# Shaping a minibinder against L-2,4-diaminobutyric acid acetyltransferase

Let's begin with a tryptophan, the only one in a binding site otherwise rich in tyrosine, phenylalanine, methionine and leucine. It sat on a strand of our target, L-2,4-diaminobutyric acid acetyltransferase from Bacillales. Every structure and outcome here came from computation, and none was measured in an experiment.

The target sequence: MSIRSPELTLPVAYRQPRIEDAPQVWSLVKKTGVLDVNSSYSYLMMSNYFGETCIVSEHDNRVIGYISGFIVPNRENVLFVWQVAVDERYRGYGVASNMLSKLLQREACKQVQYVETTVSPDNKASEAMFRRLADNLQTRLEVVGQFRAQLLPPDGHENERIFVIGPFHAETAHHL

The starting binder, 65 residues long: MTEREREFAREFERLAEELGYLDEFREYVRRNGESLPVLALFALKIQGRDEEAGDRLAEFALSFR

Structure prediction before any mutation:
Amino acid sequence: MSIRSPELTLPVAYRQPRIEDAPQVWSLVKKTGVLDVNSSYSYLMMSNYFGETCIVSEHDNRVIGYISGFIVPNRENVLFVWQVAVDERYRGYGVASNMLSKLLQREACKQVQYVETTVSPDNKASEAMFRRLADNLQTRLEVVGQFRAQLLPPDGHENERIFVIGPFHAETAHHL
Amino acid sequence: MTEREREFAREFERLAEELGYLDEFREYVRRNGESLPVLALFALKIQGRDEEAGDRLAEFALSFR
Repeated sequence: MSIRSPELTLPVAYRQPRIEDAPQVWSLVKKTGVLDVNSSYSYLMMSNYFGETCIVSEHDNRVIGYISGFIVPNRENVLFVWQVAVDERYRGYGVASNMLSKLLQREACKQVQYVETTVSPDNKASEAMFRRLADNLQTRLEVVGQFRAQLLPPDGHENERIFVIGPFHAETAHHL
Repeated sequence: MTEREREFAREFERLAEELGYLDEFREYVRRNGESLPVLALFALKIQGRDEEAGDRLAEFALSFR
């Protein structure tokens, strides 16, 4: 059973991050409890080198959501999702799911069959989101301990679990 | 790779050596290649352990045009 409410519909726009977004993205990530000290360069680098696999969401000309990721070098069918942040005031409206869906539909992701990410054990919201992604892609989520590639930018520490979602076909991502 | 990109990778390697990360950089490149995106990922990796060194590598990586 569900109840629809037109007043809960938000006009959120989704787009690739620009270098000019870095201050707002930094602030958003910091507010969600991710410690990213002195990393203005990291957001500039993600926009500059990996913009096609990153996405921002906006409402009222403010950045309210952000996903960073990259296609794993030498593993072209894998998108690694590094950071997912949604402004607390905008949670519950499907923003993170919409960002993931739109990201997987990008040209840069046309060969992606797996999403990989790290999730700390105490981040239940992120875990639930990725399990829902796997359900929507009609695939499985596996927790692996030995997949940590030396490419993974640190976002947490030794206790993070590696989630692997796949295999899936790119067309499946379009009906999310 | 272009000759400009190859030269840039050599300059990046010299900076990594100055910062004390030559062996780690060489192993990283051996596994992942030395394209500009890979150099950027290396800088981000170092930032998580050595913020000052990682920032210097990142600033250099952003200078490529």

The binder's third helix lay across the target's Met45, Tyr49, Phe50 and that tryptophan, Trp82. Its fourth ran along the target's Tyr41, and its second reached the loops carrying Asn74 and Leu151. A script chose the swaps, and each variant was built on and compared with the best design so far, the incumbent.

## Tyr28 to Phe, Leu36 to Met, Glu51 to Arg

These swaps appeared to improve predicted binding greatly. The binder's Glu51 had made no steady contact, whereas the long arginine hydrogen-bonded to the backbone of the target's Val37 and rested against Ser39. Phe28 and Met36 kept their predecessors' partners, the target's Leu151 and Tyr49, and the binder's Ala61 picked up Met45. The arginine was the most visible change, but it could not be credited alone. This variant became the incumbent.

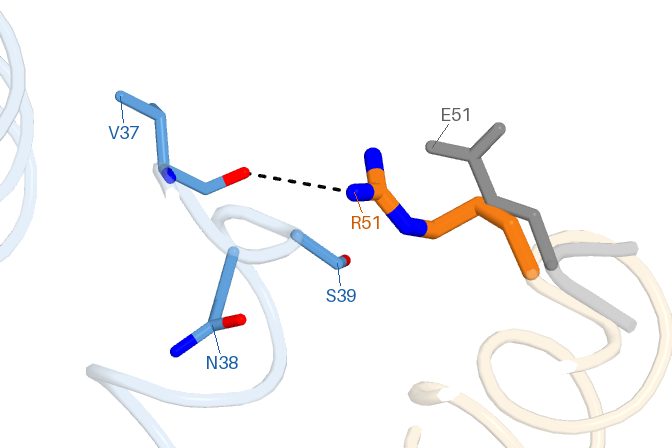
Glu51 to Arg, with the old side chain in gray, the new in orange and the target's Val37, Asn38 and Ser39 in blue. Throughout, dashed lines are the polar contacts of just the one model drawn; only those that persist from model to model count as bonds in the text.

## Leu41 to Gln, Gly48 to Tyr, Glu59 to Met

According to the prediction, this set made the binder far worse at holding the target, with no reliable placement left. The binder's Leu41 had nestled among the target's Phe50, Phe70 and Pro73, where a polar amide would probably find little to bond with. A tyrosine replacing Gly48, which had grazed the target's Asp155, may also have lacked room. Met59 replaced a glutamate lying against the target's Tyr41. The incumbent stayed.

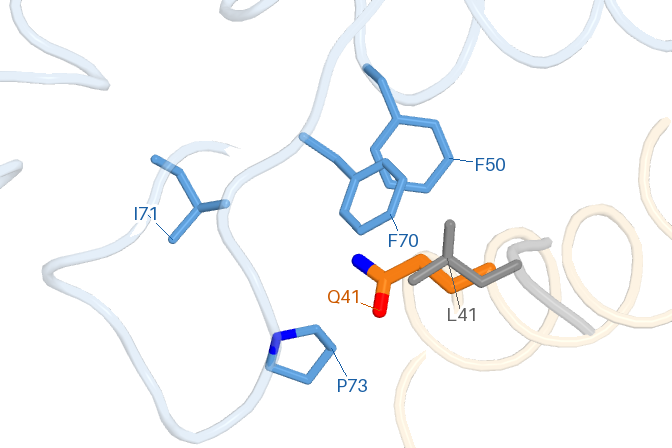
Leu41 to Gln beside the target's Phe50, Phe70 and Pro73.

## Phe28 to Tyr, Arg51 to Lys, Ala61 to Met

Here's what these swaps did: they raised predicted affinity sharply. The restored Tyr28 still leaned on the target's Leu151, and its hydroxyl could now bond to that residue's backbone. Met61 kept alanine's contact with the target's Met45 and its backbone hydrogen bond to Tyr49, while adding side-chain packing on Tyr49. A flexible, nonpolar chain plausibly suited that surface. Lys51 gave up the arginine's contacts, so the gain came without them. All three swaps entered the new incumbent.

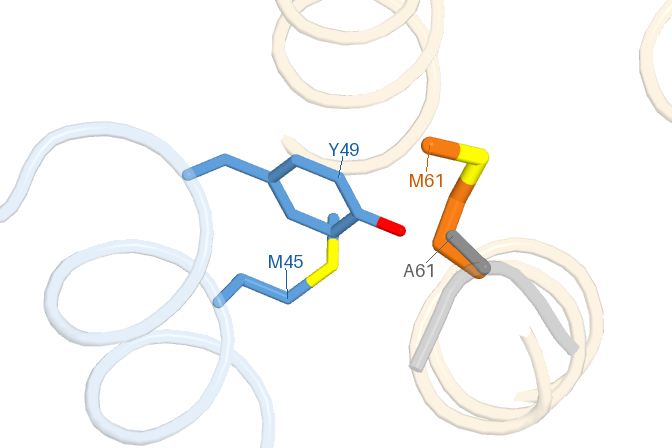
Ala61 to Met beside the target's Met45 and Tyr49.

## Tyr28 to Phe, Lys45 to Tyr, Lys51 to Pro

This combination appeared to have little effect on predicted binding. Phe28 lost the hydrogen bond to the target's Leu151, while Tyr45 extended the lysine's contact with Leu152 to Pro153, and the binder's Arg31 bonded to Gln150. Position 51 had no steady contact before or after. Losses and gains may have cancelled, and the incumbent stayed.

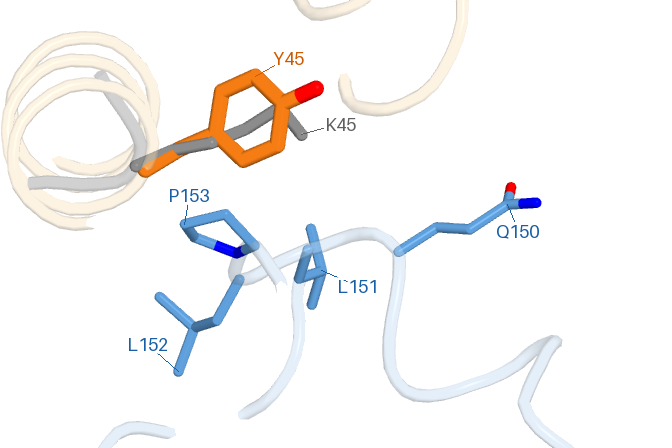
Lys45 to Tyr beside the target's Leu151, Leu152 and Pro153.

## Ala40 to Glu, Gly48 to Ser, Lys51 to Arg

The prediction had this variant holding the target far less well, without a credible bound arrangement. The binder's Ala40 had been tucked against the target's Met45, Tyr49 and Phe50, a poor place to bury a larger, charged group. Gly48 had only brushed the target's Pro153, and Arg51 had appeared in an earlier incumbent, so the glutamate was the likeliest cause. Nothing was kept.

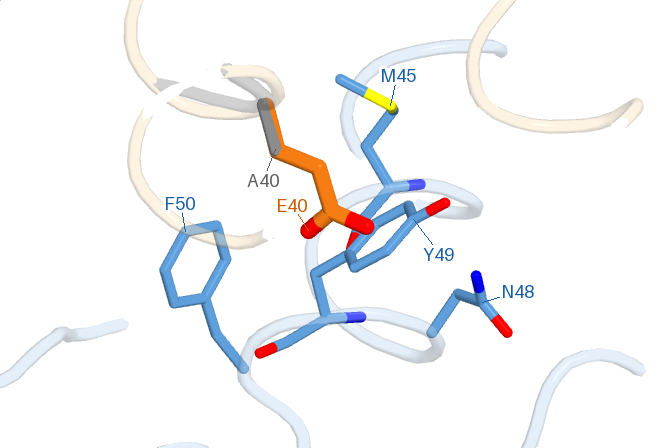
Ala40 to Glu, laid onto the earlier design's pose, beside the target's Met45, Tyr49 and Phe50.

## Arg31 to Ser, Lys45 to Gln, Ala58 to Tyr

Here's what this trio did: it lowered predicted affinity steeply and left the binder's position uncertain. The binder's Ala58 had fitted against the target's Tyr41 and Met45, where a bulky ring could have pushed the helices apart. Arg31 had bonded to the target's Asn74 through backbone, and Lys45 had touched Leu152. Crowding at 58 was a reasonable but unproven explanation, and the incumbent remained.

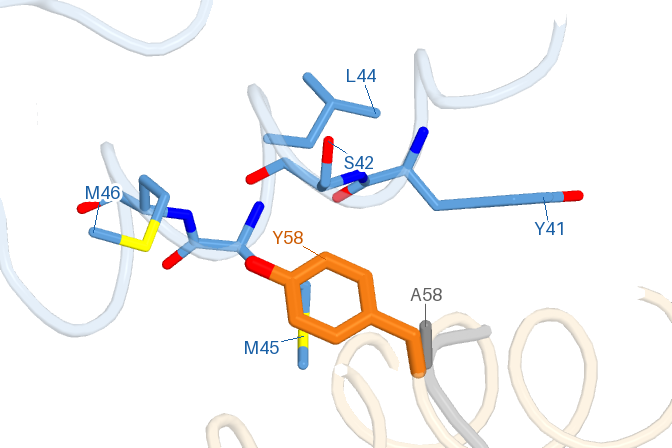
Ala58 to Tyr, laid onto the earlier design's pose, beside the target's Tyr41 and Met45.

## Leu62 to Ile, Phe64 to Val

This pair appeared to impair predicted binding. Ile62 touched the same target residues as leucine had, Tyr41, Leu44 and Met45, while Val64 lost the phenylalanine's faint contact with Tyr49. Those small differences explained little, although isoleucine, which branches close to the backbone, may have suited the helix less well. Neither swap was retained.

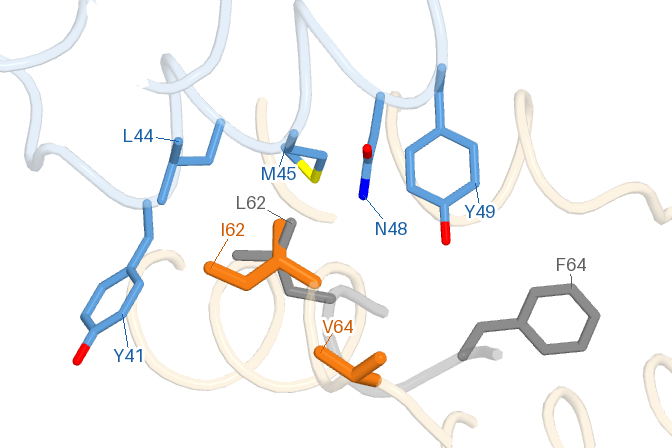
Leu62 to Ile and Phe64 to Val beside the target's Tyr41, Leu44, Met45 and Tyr49.

## Ala40 to Glu, Leu44 to Met

According to the prediction, these swaps left the binder much worse at holding the target, again without a trustworthy placement. The binder's Leu44 had packed against the target's Ser42, Met45 and Trp82, and methionine at least preserved its nonpolar character. Glu40 had now failed in two different combinations, strengthening the inference that the patch around the target's Tyr49 and Phe50 disfavored it. The incumbent stood.

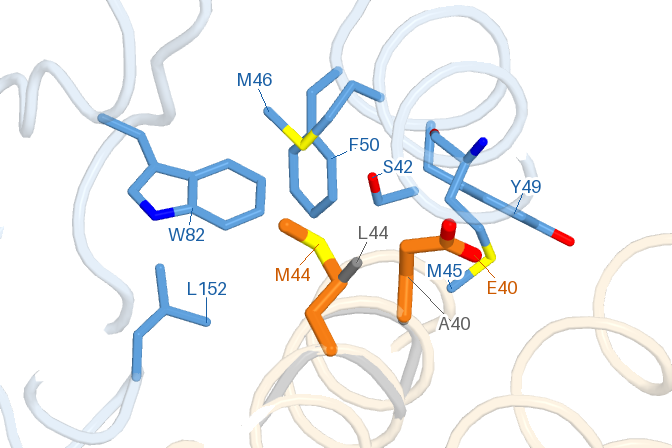
Leu44 to Met and Ala40 to Glu, laid onto the earlier design's pose, beside the target's Met45, Tyr49, Phe50 and Trp82.

## Asn32 to Asp, Ala58 to Ser, Phe64 to Ala

Here's what these swaps did to predicted affinity: it fell a long way, and no convincing complex emerged. The binder's Asn32 had skimmed the target's Pro73, Asn74 and Leu151, and Phe64 had grazed Tyr49. Serine at 58 was small, so crowding alone seemed an unlikely cause. That spot against the target's Tyr41 and Met45 may have needed something both small and nonpolar, though the other swaps could have been responsible. All were dropped.

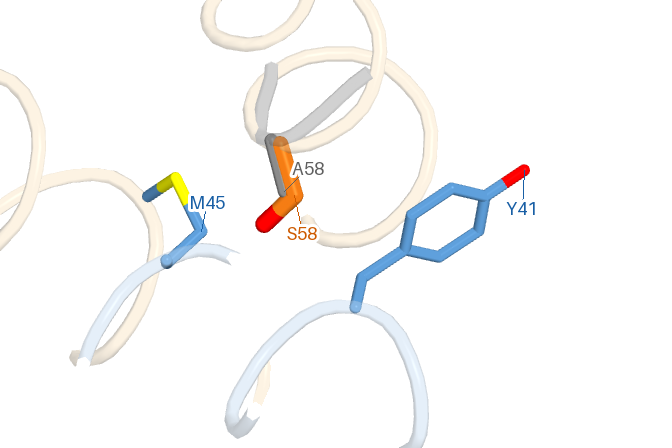
Ala58 to Ser, laid onto the earlier design's pose, beside the target's Tyr41 and Met45.

## Tyr28 to Leu, Asp55 to Glu, Glu59 to Asn

These changes appeared to weaken predicted binding greatly. Leu28 still touched the target's Leu151, but had neither the ring nor the hydrogen bond. Glu55 and Asn59 both stayed against the target's Tyr41, and the binder's Gln47 gained a bond to Ser42. Since Phe28 had lacked the same hydrogen bond in a variant that held level, losing the ring may have mattered more. The incumbent was unchanged.

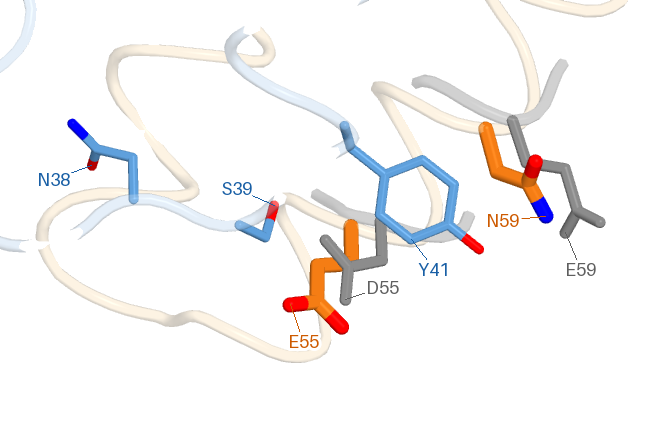
Asp55 to Glu and Glu59 to Asn beside the target's Ser39 and Tyr41.

## Lys45 to Gln, Lys51 to Arg

By the prediction, this pair made the binder about as good at holding the target as before. Gln45 only skimmed the target's Leu152 and its neighbors, while Arg51 recovered its contacts with Val37 and Ser39. Both positions seemed tolerant, which pointed suspicion toward the other swaps in the earlier failures containing them. The incumbent kept its place.

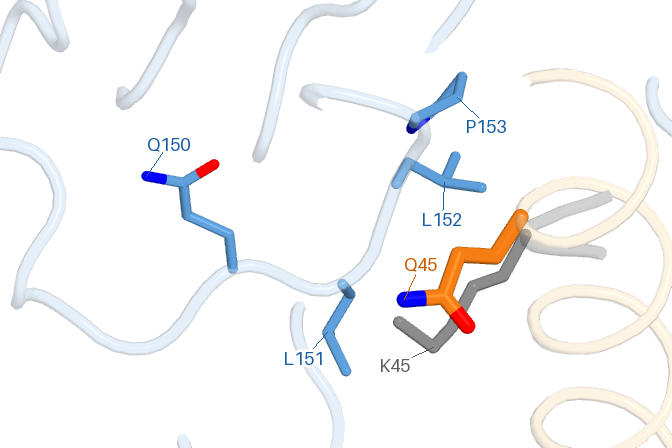
Lys45 to Gln beside the target's Leu151, Leu152 and Pro153.

## Met36 to Ile, Met61 to Leu, Phe64 to Arg

Here's what this set did: it cut predicted affinity heavily. Yet Ile36 still met the target's Tyr49, Leu61 kept the contacts with Met45 and Tyr49, and the binder's Ala43 gained one with Met45. Only the light touch of Phe64 disappeared, so the contacts did not account for the drop. Perhaps unbranched methionines molded around the target's Tyr49 better than branched chains did. These swaps were discarded.

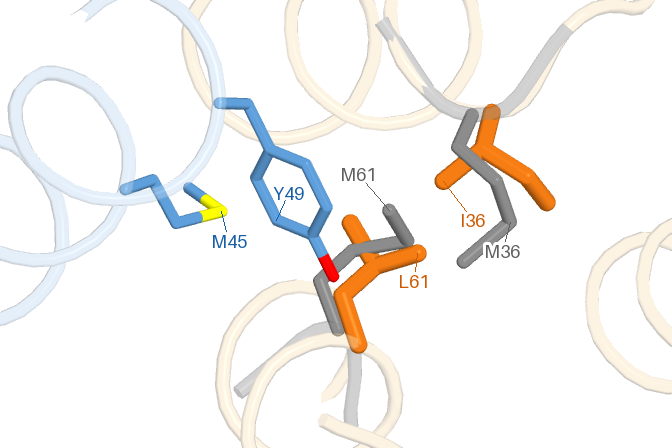
Met61 to Leu and Met36 to Ile beside the target's Met45 and Tyr49.

## Pro37 to Ile, Ala43 to Gly, Asp55 to Leu

This variant appeared to bind far more weakly in the prediction, which could not place it with confidence. The binder's Pro37 had rested on the target's Phe50, Ala43 had brushed Met45, and Asp55 had lain against Tyr41. Glycine could have loosened the central helix, and leucine removed a charge, but no single cause could be identified. The incumbent carried on.

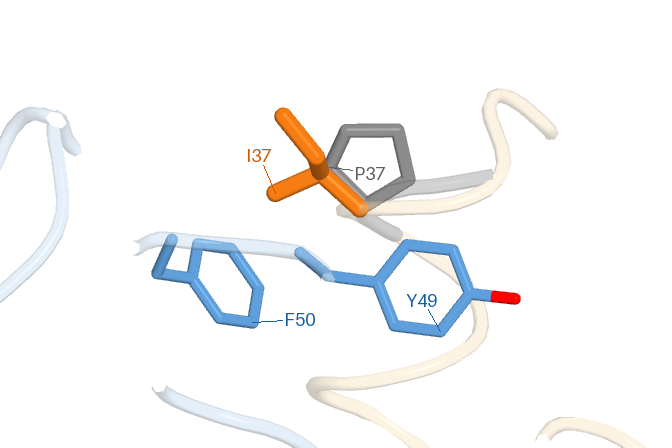
Pro37 to Ile, laid onto the earlier design's pose, beside the target's Tyr49 and Phe50.

## Tyr28 to Phe, Arg31 to Asp, Asp55 to Thr

According to the prediction, these swaps made the binder worse at holding the target. Phe28 again lost the bond to the target's Leu151. Asp31 preserved the backbone bond to Asn74 despite reversing the charge, Thr55 stayed on Tyr41, and the binder's Glu59 gained a bond to that tyrosine. With Phe28 tolerated earlier, position 31 or 55 may have borne the cost. None was carried forward.

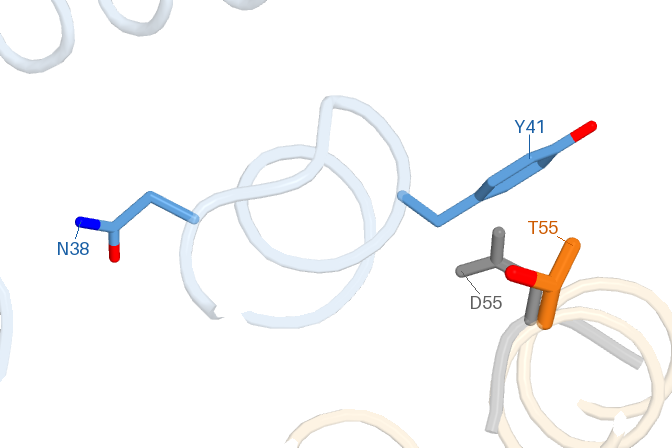
Asp55 to Thr beside the target's Asn38 and Tyr41.

## Pro37 to Lys, Glu59 to Ile

Here's what this pair did: it raised predicted affinity. Lys37 kept proline's contact with the target's Phe50 and added a salt bridge to Glu52, as suits a long carbon chain with a positive tip. Ile59 put a nonpolar group on the target's Tyr41 in place of an acid, although the binder's Ala58 and Leu62 lost touch with that ring. Either swap could have supplied the gain, and both joined the new incumbent.

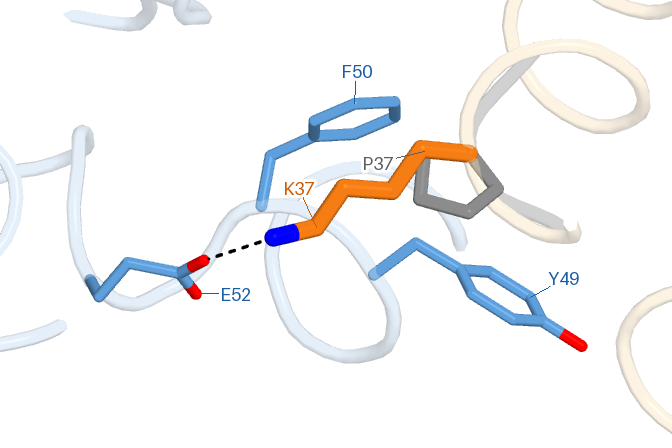
Pro37 to Lys beside the target's Tyr49, Phe50 and Glu52.

## Met36 to Phe, Leu41 to Pro, Asp55 to Arg

These swaps appeared to damage predicted binding severely, leaving no dependable complex. Proline inside the third helix probably distorted it while removing leucine's packing on the target's Phe50, Phe70 and Pro73. Arg55 replaced an aspartate that now bonded to the target's Ser39 as well as touching Tyr41, and Phe36 put a rigid ring where methionine had met Tyr49. The incumbent stayed.

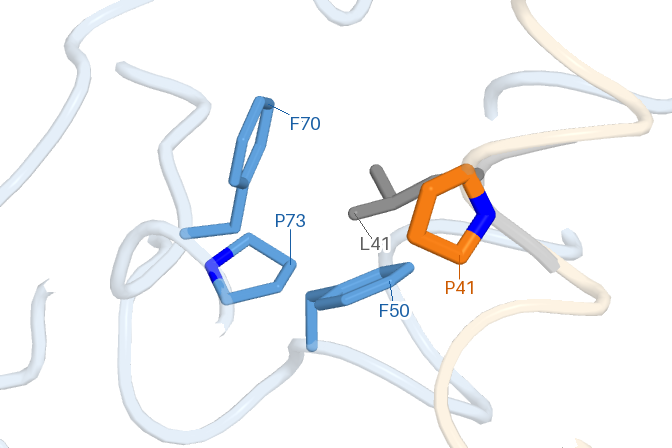
Leu41 to Pro, laid onto the earlier design's pose, beside the target's Phe50, Phe70 and Pro73.

## The final design and what the predictions favored

The best design overall was the variant that introduced Lys37 and Ile59, and it also carried Met36, Lys51 and Met61. It had a confidently modelled interface and was predicted to bind far better than the start.

Its sequence: MTEREREFAREFERLAEELGYLDEFREYVRRNGESMKVLALFALKIQGRDKEAGDRLAIFMLSFR

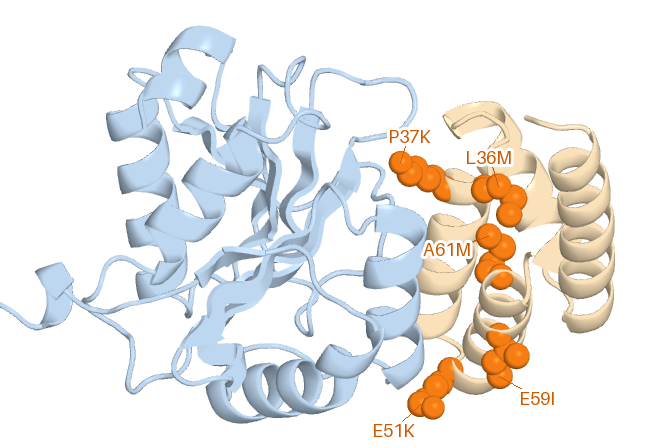
The final complex, with the target in pale blue, the binder in pale orange and side chains that differ from the start as orange spheres.

So what did this target want? Because swaps always came in groups, each preference remained an inference. The predictions favored a nonpolar center, with the binder's Leu41 on the target's Phe50, Phe70 and Pro73, Leu44 on Trp82, Leu62 beside Met45, and small alanines at 40 and 58. They favored flexible methionines at 36 and 61 around the target's Tyr49.

Around that center, they favored an aromatic ring at 28 against the target's Leu151, a lysine at 37 reaching Glu52, and isoleucine at 59 on Tyr41. Asp55 was worth keeping near the target's Ser39, since every variant replacing it fared worse, while binder positions 45 and 51 allowed some freedom. The predictions argued against charge at 40, bulk or polarity at 58, a polar residue or proline at 41, and helix-loosening swaps in the third helix, which carried much of the interface.